Engineer: The target is a FeoA family protein from the Terrabacteria group.

Target sequence: MEASAKPLAISLYNMRPGEKGIVAYFNTKDEAIIKKLMAMGVIPGLPIVLEQRFPSFIIKVGRTRAAIDQDIAKTIYVRLTTGK

Starting binder: SDEERRMERLFREIFDVKPVELEGGDTEFRFRLKSKKARRLARRHLKRLRRMMRREKRENERLLGRPVRFVPDPEELDEEDRELIEELFRELN

Co-folded model of the target and the binder:
Amino acid sequence: MEASAKPLAISLYNMRPGEKGIVAYFNTKDEAIIKKLMAMGVIPGLPIVLEQRFPSFIIKVGRTRAAIDQDIAKTIYVRLTTGK
Amino acid sequence: SDEERRMERLFREIFDVKPVELEGGDTEFRFRLKSKKARRLARRHLKRLRRMMRREKRENERLLGRPVRFVPDPEELDEEDRELIEELFRELN
Repeated sequence: MEASAKPLAISLYNMRPGEKGIVAYFNTKDEAIIKKLMAMGVIPGLPIVLEQRFPSFIIKVGRTRAAIDQDIAKTIYVRLTTGK
Repeated sequence: SDEERRMERLFREIFDVKPVELEGGDTEFRFRLKSKKARRLARRHLKRLRRMMRREKRENERLLGRPVRFVPDPEELDEEDRELIEELFRELN
């Protein structure tokens, strides 16, 4: 293992249903996408859950569920949490 | 399962999907065929795709707590795809 043992962020696109974590950062420079994500509650430092990945991605943020397309899901990076 | 993962990969090779929230709160997933190869794959796996879409529509309705529609993307309809699209989406919604 070349990196430290600290958990790394993974793209939400690569998460499995039921996994949860903390939003780390957005891998995009598109300000419109970032504003849209933050407006729906996808904000670095806050929790996120992937609930479904077919046909699109359903995420839970706070008390709200939203469907996002895969291109948007690819921009969201999440540090997975352990313990349920 | 491995079969579910294989079907998901196949599906993503065939379709791009855009979720859209409609007036009244219903969610619509708009499906677009990605390529001529996607068209051939969809015809080859038609029955399996239809079964998966029917199952997943129910799962998404359960999670979202409201009606869900799976429809062809109206902005990307190609007349050559009409029969395939009609068969894929027949009796789905």

Analyst: All structures and binding outcomes here are computed predictions, not measurements.

Engineer: How does the binder variant with p.Phe11Pro and p.Glu56Asp fare against the starting design, our reference?

Analyst: It is predicted to fare worse. Binder Phe11 packs on target Phe54 and Pro55, and binder Glu56 on Phe54, but the variant has no reliable pose. Proline removes an aromatic ring and may disturb the first helix, while aspartate shortens the reach.

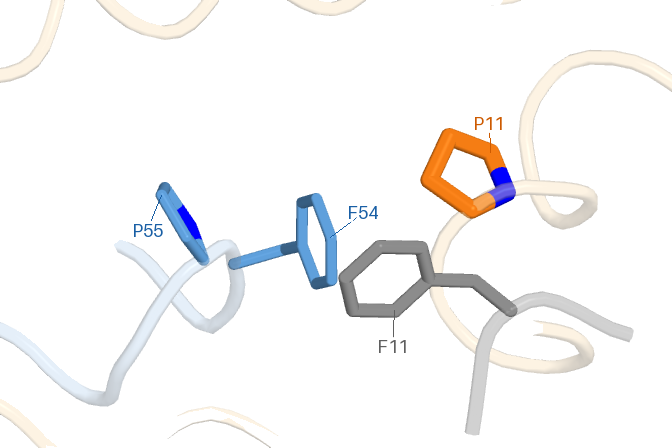
Binder p.Phe11Pro beside target Phe54 and Pro55, with the old side chain gray, the new one orange and target residues blue. Each close-up shows one of several predicted models, with close polar atoms joined by dashes; the text goes by what most predictions agree on, which may be fewer bonds.

Engineer: Is complex formation favoured by p.Glu8Gln with p.Glu56Ile?

Analyst: Disfavoured, the prediction says. Binder Glu8 forms salt bridges with target Arg16 and Arg53, which neutral glutamine cannot do. That may matter here, but the binding mode is uncertain and the two mutations cannot be separated.

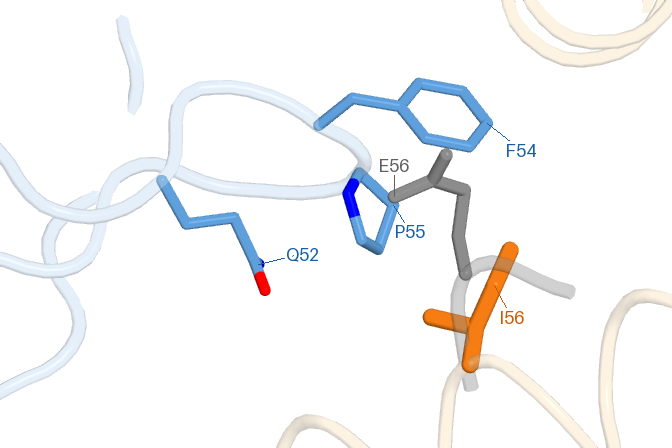
Binder p.Glu56Ile with target Gln52, Phe54 and Pro55.

Engineer: Which way does affinity move with p.Pro19Ala, p.Phe29Leu and p.Glu56Met?

Analyst: Predicted affinity drops sharply. On the binder's strands, Pro19 rests against target Ser56, Ala67, Ile68 and Asp69, and Phe29 against Pro55, Ser56 and Ala67. No dependable placement emerges, perhaps because both rings leave this patch at once.

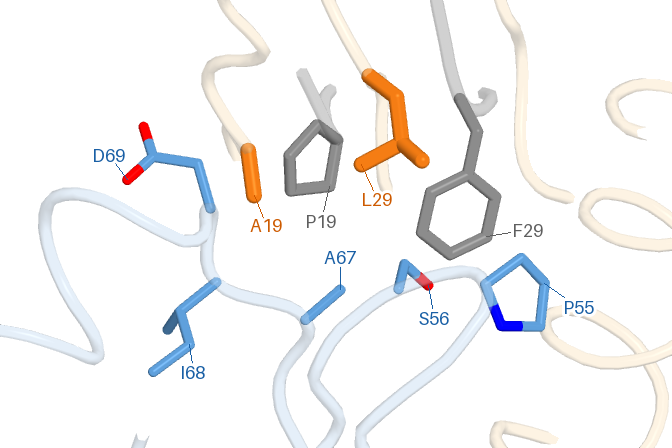
Binder p.Pro19Ala and p.Phe29Leu with target Pro55, Ser56 and Ala67 to Asp69.

Engineer: How do p.Leu63Ile and p.Leu64Glu fare?

Analyst: Worse, as modelled. In the binder's second helix, Leu63 covers target Glu51, Gln52 and Ile58, whereas Ile63 reaches only Gln52. Binder residue 64 trades target Ile58 for a salt bridge with Arg65. That bridge apparently cannot repay the lost hydrophobic packing.

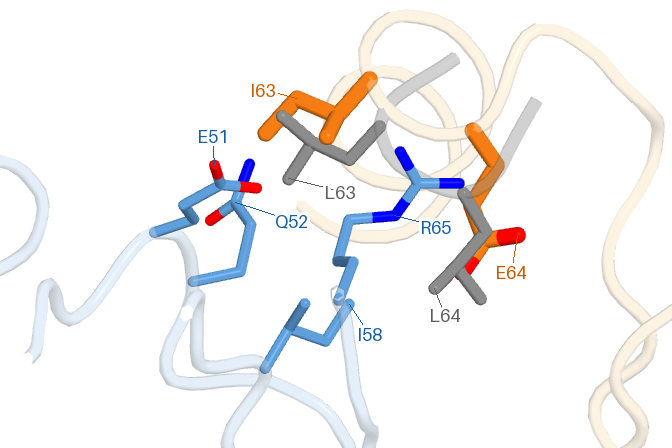
Binder p.Leu63Ile and p.Leu64Glu with target Glu51, Gln52, Ile58 and Arg65.

Engineer: Do p.Pro19Phe, p.Phe29Gln and p.Leu63Ala favour the complex?

Analyst: They are predicted to disfavour it. Binder Phe19 moves to target Ile58, Arg65 and Ala67, binder Gln29 keeps only target Pro55, and binder Ala63 meets target Pro17 instead of its old partners. The altered shapes seem to reseat the binder.

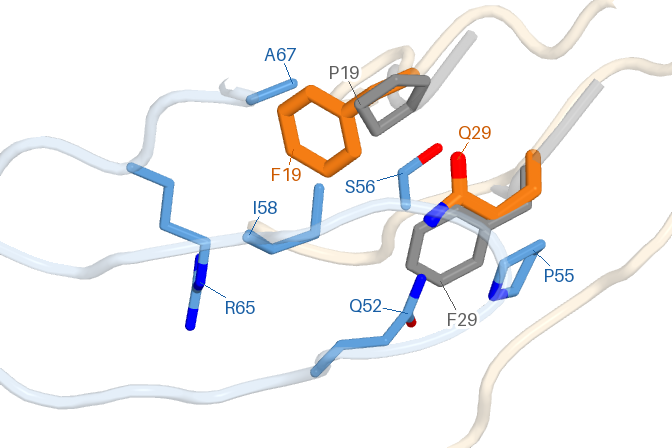
Binder p.Pro19Phe and p.Phe29Gln near target Pro55, Ile58, Arg65 and Ala67, with the old binder overlaid on the new pose.

Engineer: Where does affinity go with p.Arg5Val and p.Glu8Tyr?

Analyst: Downward, in the prediction. Binder Val5 removes a positive charge near target Arg16 but makes no lasting contact. Binder Tyr8 packs on target Phe54, giving up the bridges to Arg16 and Arg53. In this pose, the bridges may be worth more.

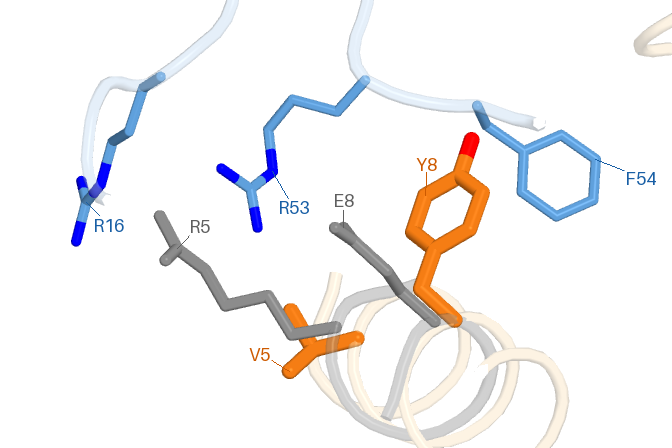
Binder p.Glu8Tyr and p.Arg5Val with target Arg16, Arg53 and Phe54.

Engineer: How does the variant with p.Glu8Gln and p.Asn60His compare?

Analyst: Its predicted binding is far worse. Binder Asn60 hydrogen-bonds to the backbone of target Phe54 and packs on Ile58. Bulkier histidine may not fit there, though binder residue 8 also loses its charge, and the pose is too uncertain to tell.

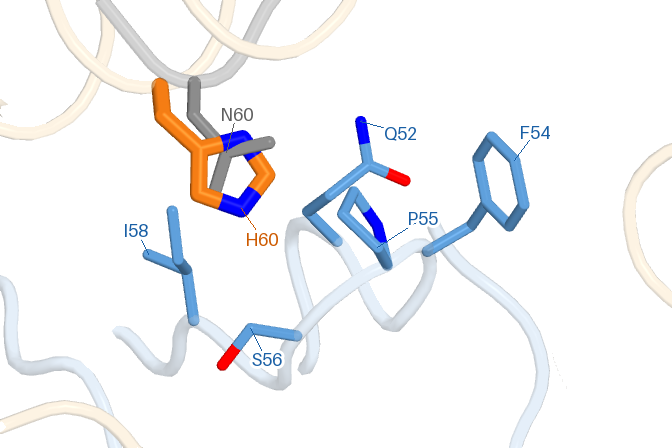
Binder p.Asn60His with target Gln52, Phe54, Pro55, Ser56 and Ile58.

Engineer: Is the complex favoured by p.Arg12Tyr, p.Phe29Thr and p.Met52Trp?

Analyst: Neither favoured nor disfavoured to any clear degree, as computed. Binder Tyr12 keeps arginine's hydrogen bond to the target Arg53 backbone and swaps target Tyr13 and Phe57 for Gln70. Binder Thr29 only grazes target Pro55. Binder Trp52 stays on target Phe54, and binder Met53 gains target Phe54 and Pro55, possibly compensating.

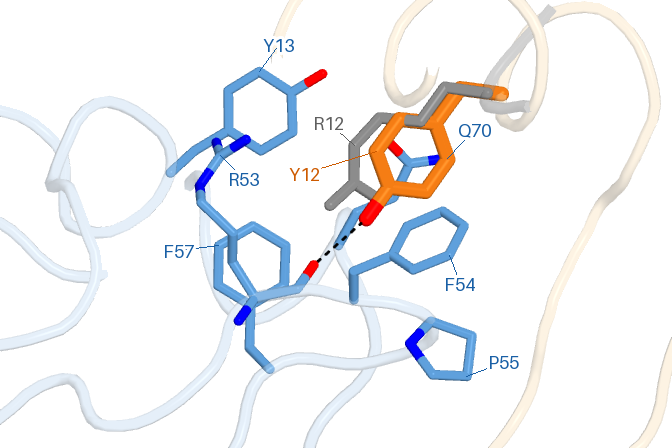
Binder p.Arg12Tyr with target Tyr13, Arg53, Phe57 and Gln70.

Engineer: Which direction does affinity take with p.Arg12Met and p.Glu28Pro?

Analyst: Predicted affinity stays about level. Binder Met12 packs on target Tyr13, Phe54 and Phe57, shedding both the like-charge pairing and the backbone bond with Arg53. Binder Glu8 loses its bridge to that arginine, so gains and losses may cancel. Binder residue 28 has no stable target contact either way.

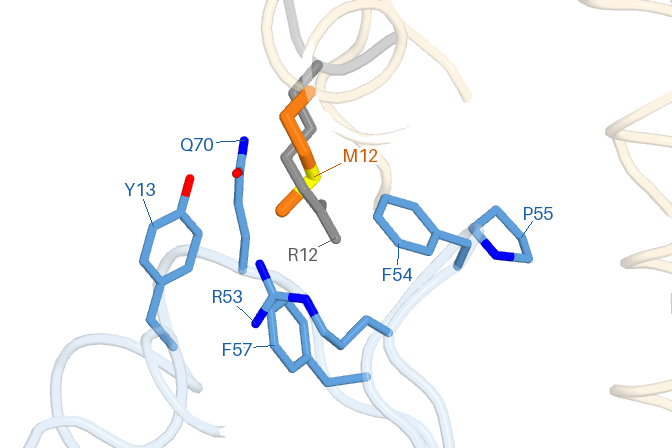
Binder p.Arg12Met with target Tyr13, Arg53, Phe54 and Phe57.

Engineer: How do p.Arg12Ala and p.Pro19Ile fare?

Analyst: Far worse in the model, with no trustworthy pose. Alanine lacks the length that lets binder Arg12 lie on target Tyr13 and Phe57, and branched isoleucine may fit poorly where binder Pro19 sits. Either could be responsible.

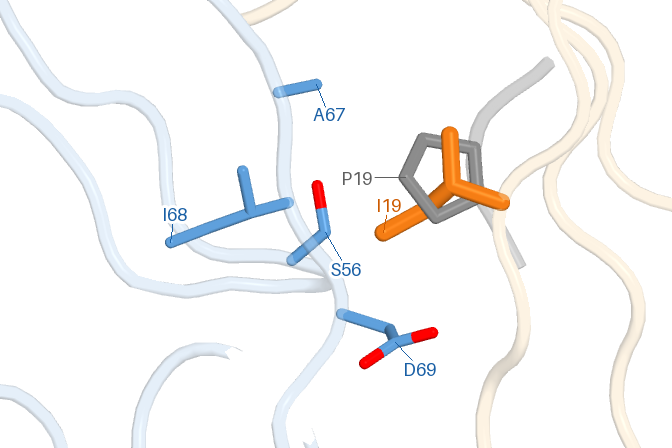
Binder p.Pro19Ile with target Ser56, Ala67, Ile68 and Asp69.

Engineer: Is complex formation favoured by p.Arg30Lys with p.Leu63Ile?

Analyst: Favoured, by prediction, so this becomes the reference. Binder Ile63 keeps target Glu51, Gln52 and Ile58, and binder residue 30 has no persistent target contact before or after. The contacts do not explain the gain, but it suggests p.Leu64Glu was the liability in the earlier pairing.

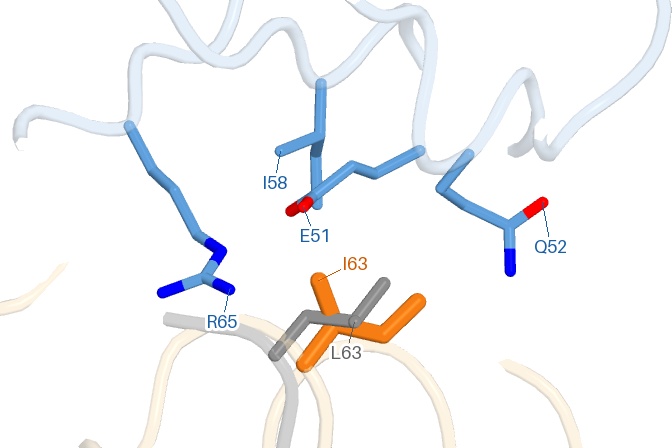
Binder p.Leu63Ile with target Glu51, Gln52, Ile58 and Arg65.

Engineer: How does affinity respond to p.Glu8Asp and p.Ile63Tyr?

Analyst: It is expected to fall steeply, and the binder cannot be placed with confidence. Shorter aspartate may miss the bridge binder Glu8 makes to target Arg53, while tyrosine may crowd the site binder Ile63 occupies against target Ile58.

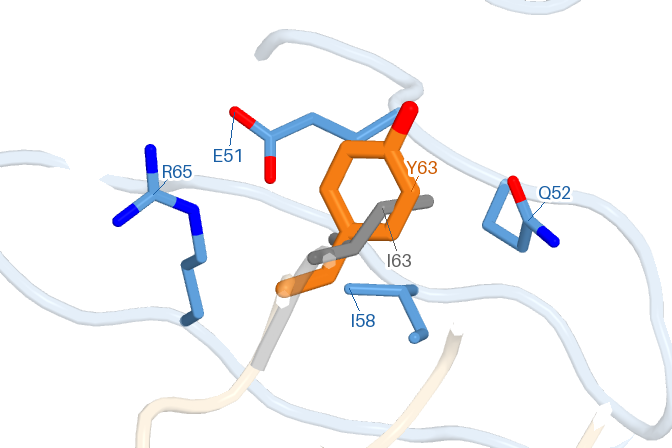
Binder p.Ile63Tyr with target Glu51, Gln52, Ile58 and Arg65.

Engineer: How does the variant with p.Pro19Glu, p.Phe29His and p.Phe31Trp fare?

Analyst: Much worse, as predicted, without a settled pose. Binder Glu19 would bring a negative charge near target Asp69. Binder Phe29 and Phe31 both pack on target Pro55, where a more polar ring and a larger one may fit badly.

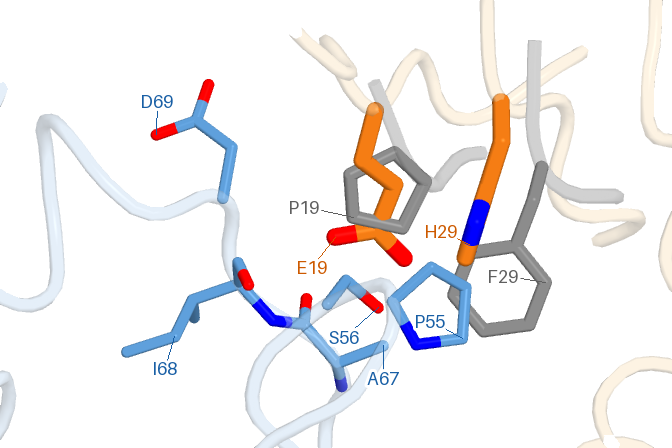
Binder p.Pro19Glu and p.Phe29His with target Pro55, Ser56 and Ala67 to Asp69.

Engineer: Do p.Glu56Ile, p.Glu59Arg and p.Pro72Val favour the complex?

Analyst: The prediction says they do, and all three enter the reference. Binder Ile56 covers target Pro55 as well as Phe54. Binder residue 59, which only brushed target Gln52, now hydrogen-bonds to the Phe54 backbone. Binder residue 72 still makes no regular target contact. Binder Glu8 leaves target Arg53 and, with binder Arg12, settles on target Phe54. Enclosing that ring plausibly helps, but Ile56 also appeared in a weaker variant and cannot take sole credit.

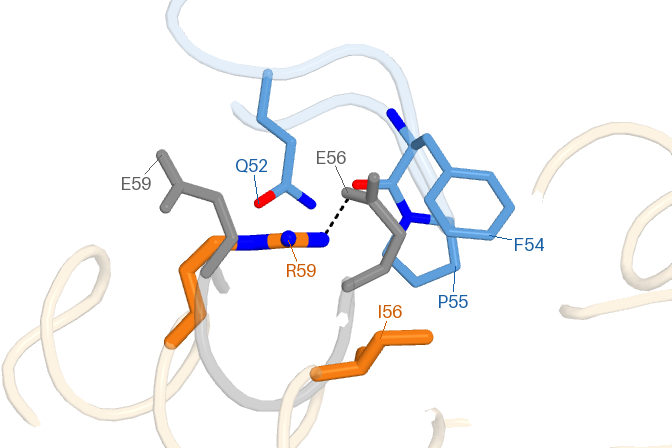
Binder p.Glu56Ile and p.Glu59Arg with target Gln52, Phe54 and Pro55.

Engineer: Which way does affinity move with p.Phe29Tyr and p.Glu91Gly?

Analyst: Upward, as computed, and both are carried forward. Binder Phe29 by now touches only target Ala67. Tyrosine keeps that, regains Pro55 and hydrogen-bonds to Ser56. Binder loop residue 91 has no consistent target contact, so the hydroxyl-bearing ring is the likelier cause, though it is not isolated.

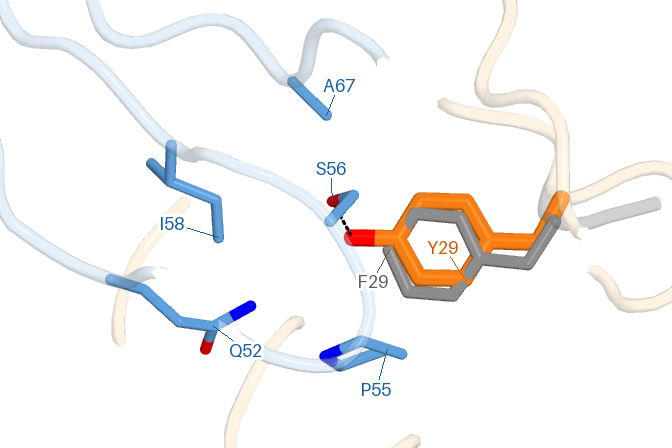
Binder p.Phe29Tyr with target Pro55, Ser56 and Ala67.

Engineer: How do p.Glu8Gln, p.Leu33Phe and p.Asn60Asp compare?

Analyst: About equally in the prediction, so the reference stands. Binder Gln8 packs on target Phe54 as glutamate does, with no salt bridge left to lose. Binder residue 60 exchanges its current hydrogen bond to target Gln52 for packing on Ile58, and binder residue 33 remains without a firm contact. Binder Tyr29 loses target Ser56 and Ala67, perhaps offset by binder Arg59 gaining target Gln52.

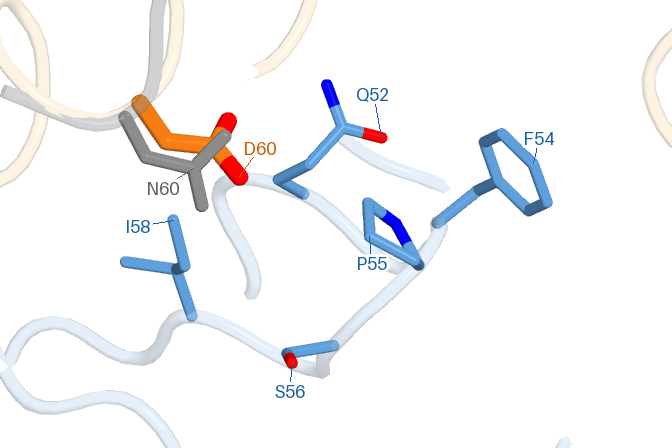
Binder p.Asn60Asp with target Gln52 and Ile58.

Engineer: Is the complex favoured by p.Pro19Met, p.Met52Ile and p.Ile56Ala?

Analyst: Strongly disfavoured, as modelled. Binder Met19 retains only target Ala67. Binder Ile52 and Ala56 still touch target Phe54, but Ala56 misses Pro55, and binder Glu21 loses its hold on target Ala66 and the Ala67 backbone. Binder Glu8 regains its bridge to target Arg53, apparently too little to make up for the thinner packing.

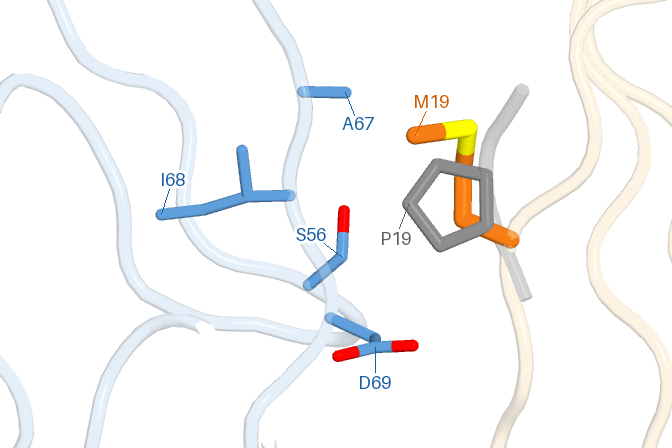
Binder p.Pro19Met with target Ser56, Ala67, Ile68 and Asp69.

Engineer: Where does affinity go with p.Arg12Lys, p.Ile63Glu and p.Leu64Ala?

Analyst: Far downward in the prediction, leaving no credible pose. Binder Arg12 packs on target Phe54, binder Ile63 on target Ile58, and binder Leu64 on target Ile58, Arg65 and Ala66. A charge and a truncation probably strip the cover from target Ile58, though the lysine may contribute.

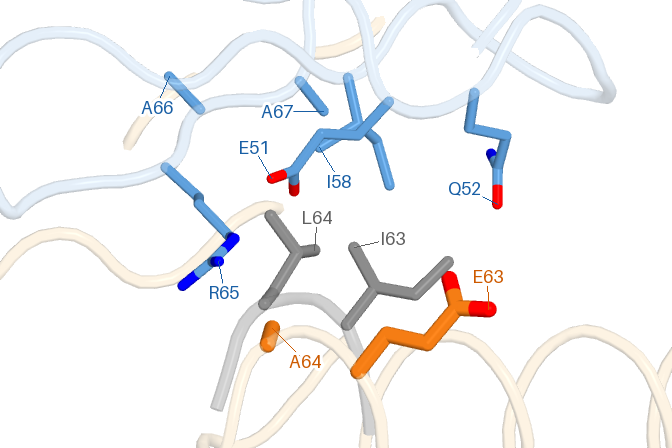
Binder p.Leu64Ala and p.Ile63Glu near target Ile58, Arg65 and Ala66, with the variant overlaid on the earlier pose.

Engineer: How do p.Glu8Gln and p.Asn60Asp fare on their own?

Analyst: About the same as the reference, by prediction, so neither is kept. Binder Gln8 stays on target Phe54, and binder Asp60 again trades target Gln52 for Ile58. Binder Tyr29 loses target Ala67 but keeps its bond to Ser56. Omitting p.Leu33Phe makes little apparent difference.

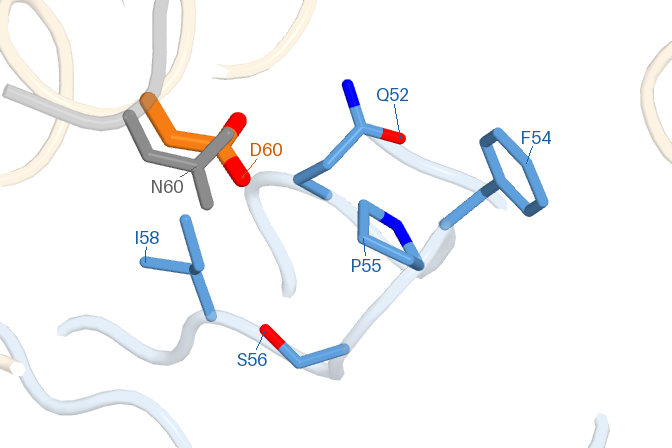
Binder p.Asn60Asp near target Gln52, Phe54 and Ile58.

Engineer: Which design is best overall?

Analyst: The one carrying p.Phe29Tyr, p.Arg30Lys, p.Glu56Ile, p.Glu59Arg, p.Leu63Ile, p.Pro72Val and p.Glu91Gly. It is predicted to bind far better than the start, with a confidently modelled interface.

Final binder: SDEERRMERLFREIFDVKPVELEGGDTEYKFRLKSKKARRLARRHLKRLRRMMRRIKRRNERILGRPVRFVVDPEELDEEDRELIEELFRGLN

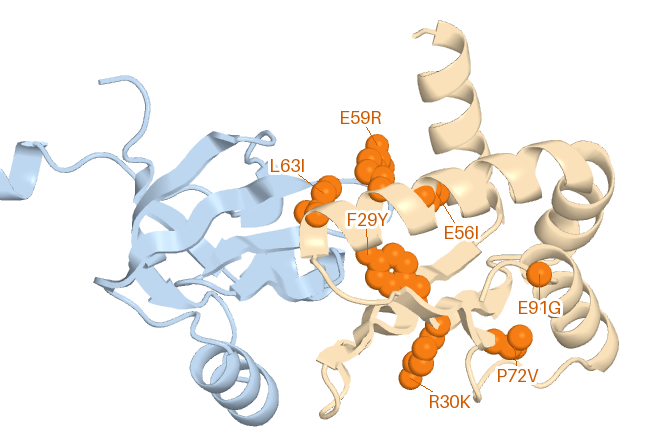
The final complex, with the target pale blue, the binder pale orange and side chains differing from the start as orange spheres.

Engineer: What does this target want from a binder?

Analyst: The predictions favour enclosing the target's Phe54 and Pro55 loop with hydrophobic side chains, here binder Phe11, Met52 and Ile56, with binder Arg59 bonding to its backbone. They favour a compact proline at binder position 19 against target Ser56 and Ala67 to Asp69, and tyrosine at binder position 29, combining ring packing with a hydrogen bond. Target Ile58 is best covered by aliphatic residues, binder Ile63 and Leu64. Binder Glu21 and Arg66 add bonds to the backbone of target Ala67 and Arg65, respectively.

There seems to be some latitude: binder position 12 accepts tyrosine or methionine in the starting pose, and positions 8 and 60 accept glutamine and aspartate in the final one. The predictions argue against replacing binder Pro19, putting proline at position 11, placing glutamate or alanine at 63 or 64, or enlarging 63 to tyrosine. Every mutation comes with others, so these are inferred preferences, but close packing generally appears to matter more than an extra salt bridge.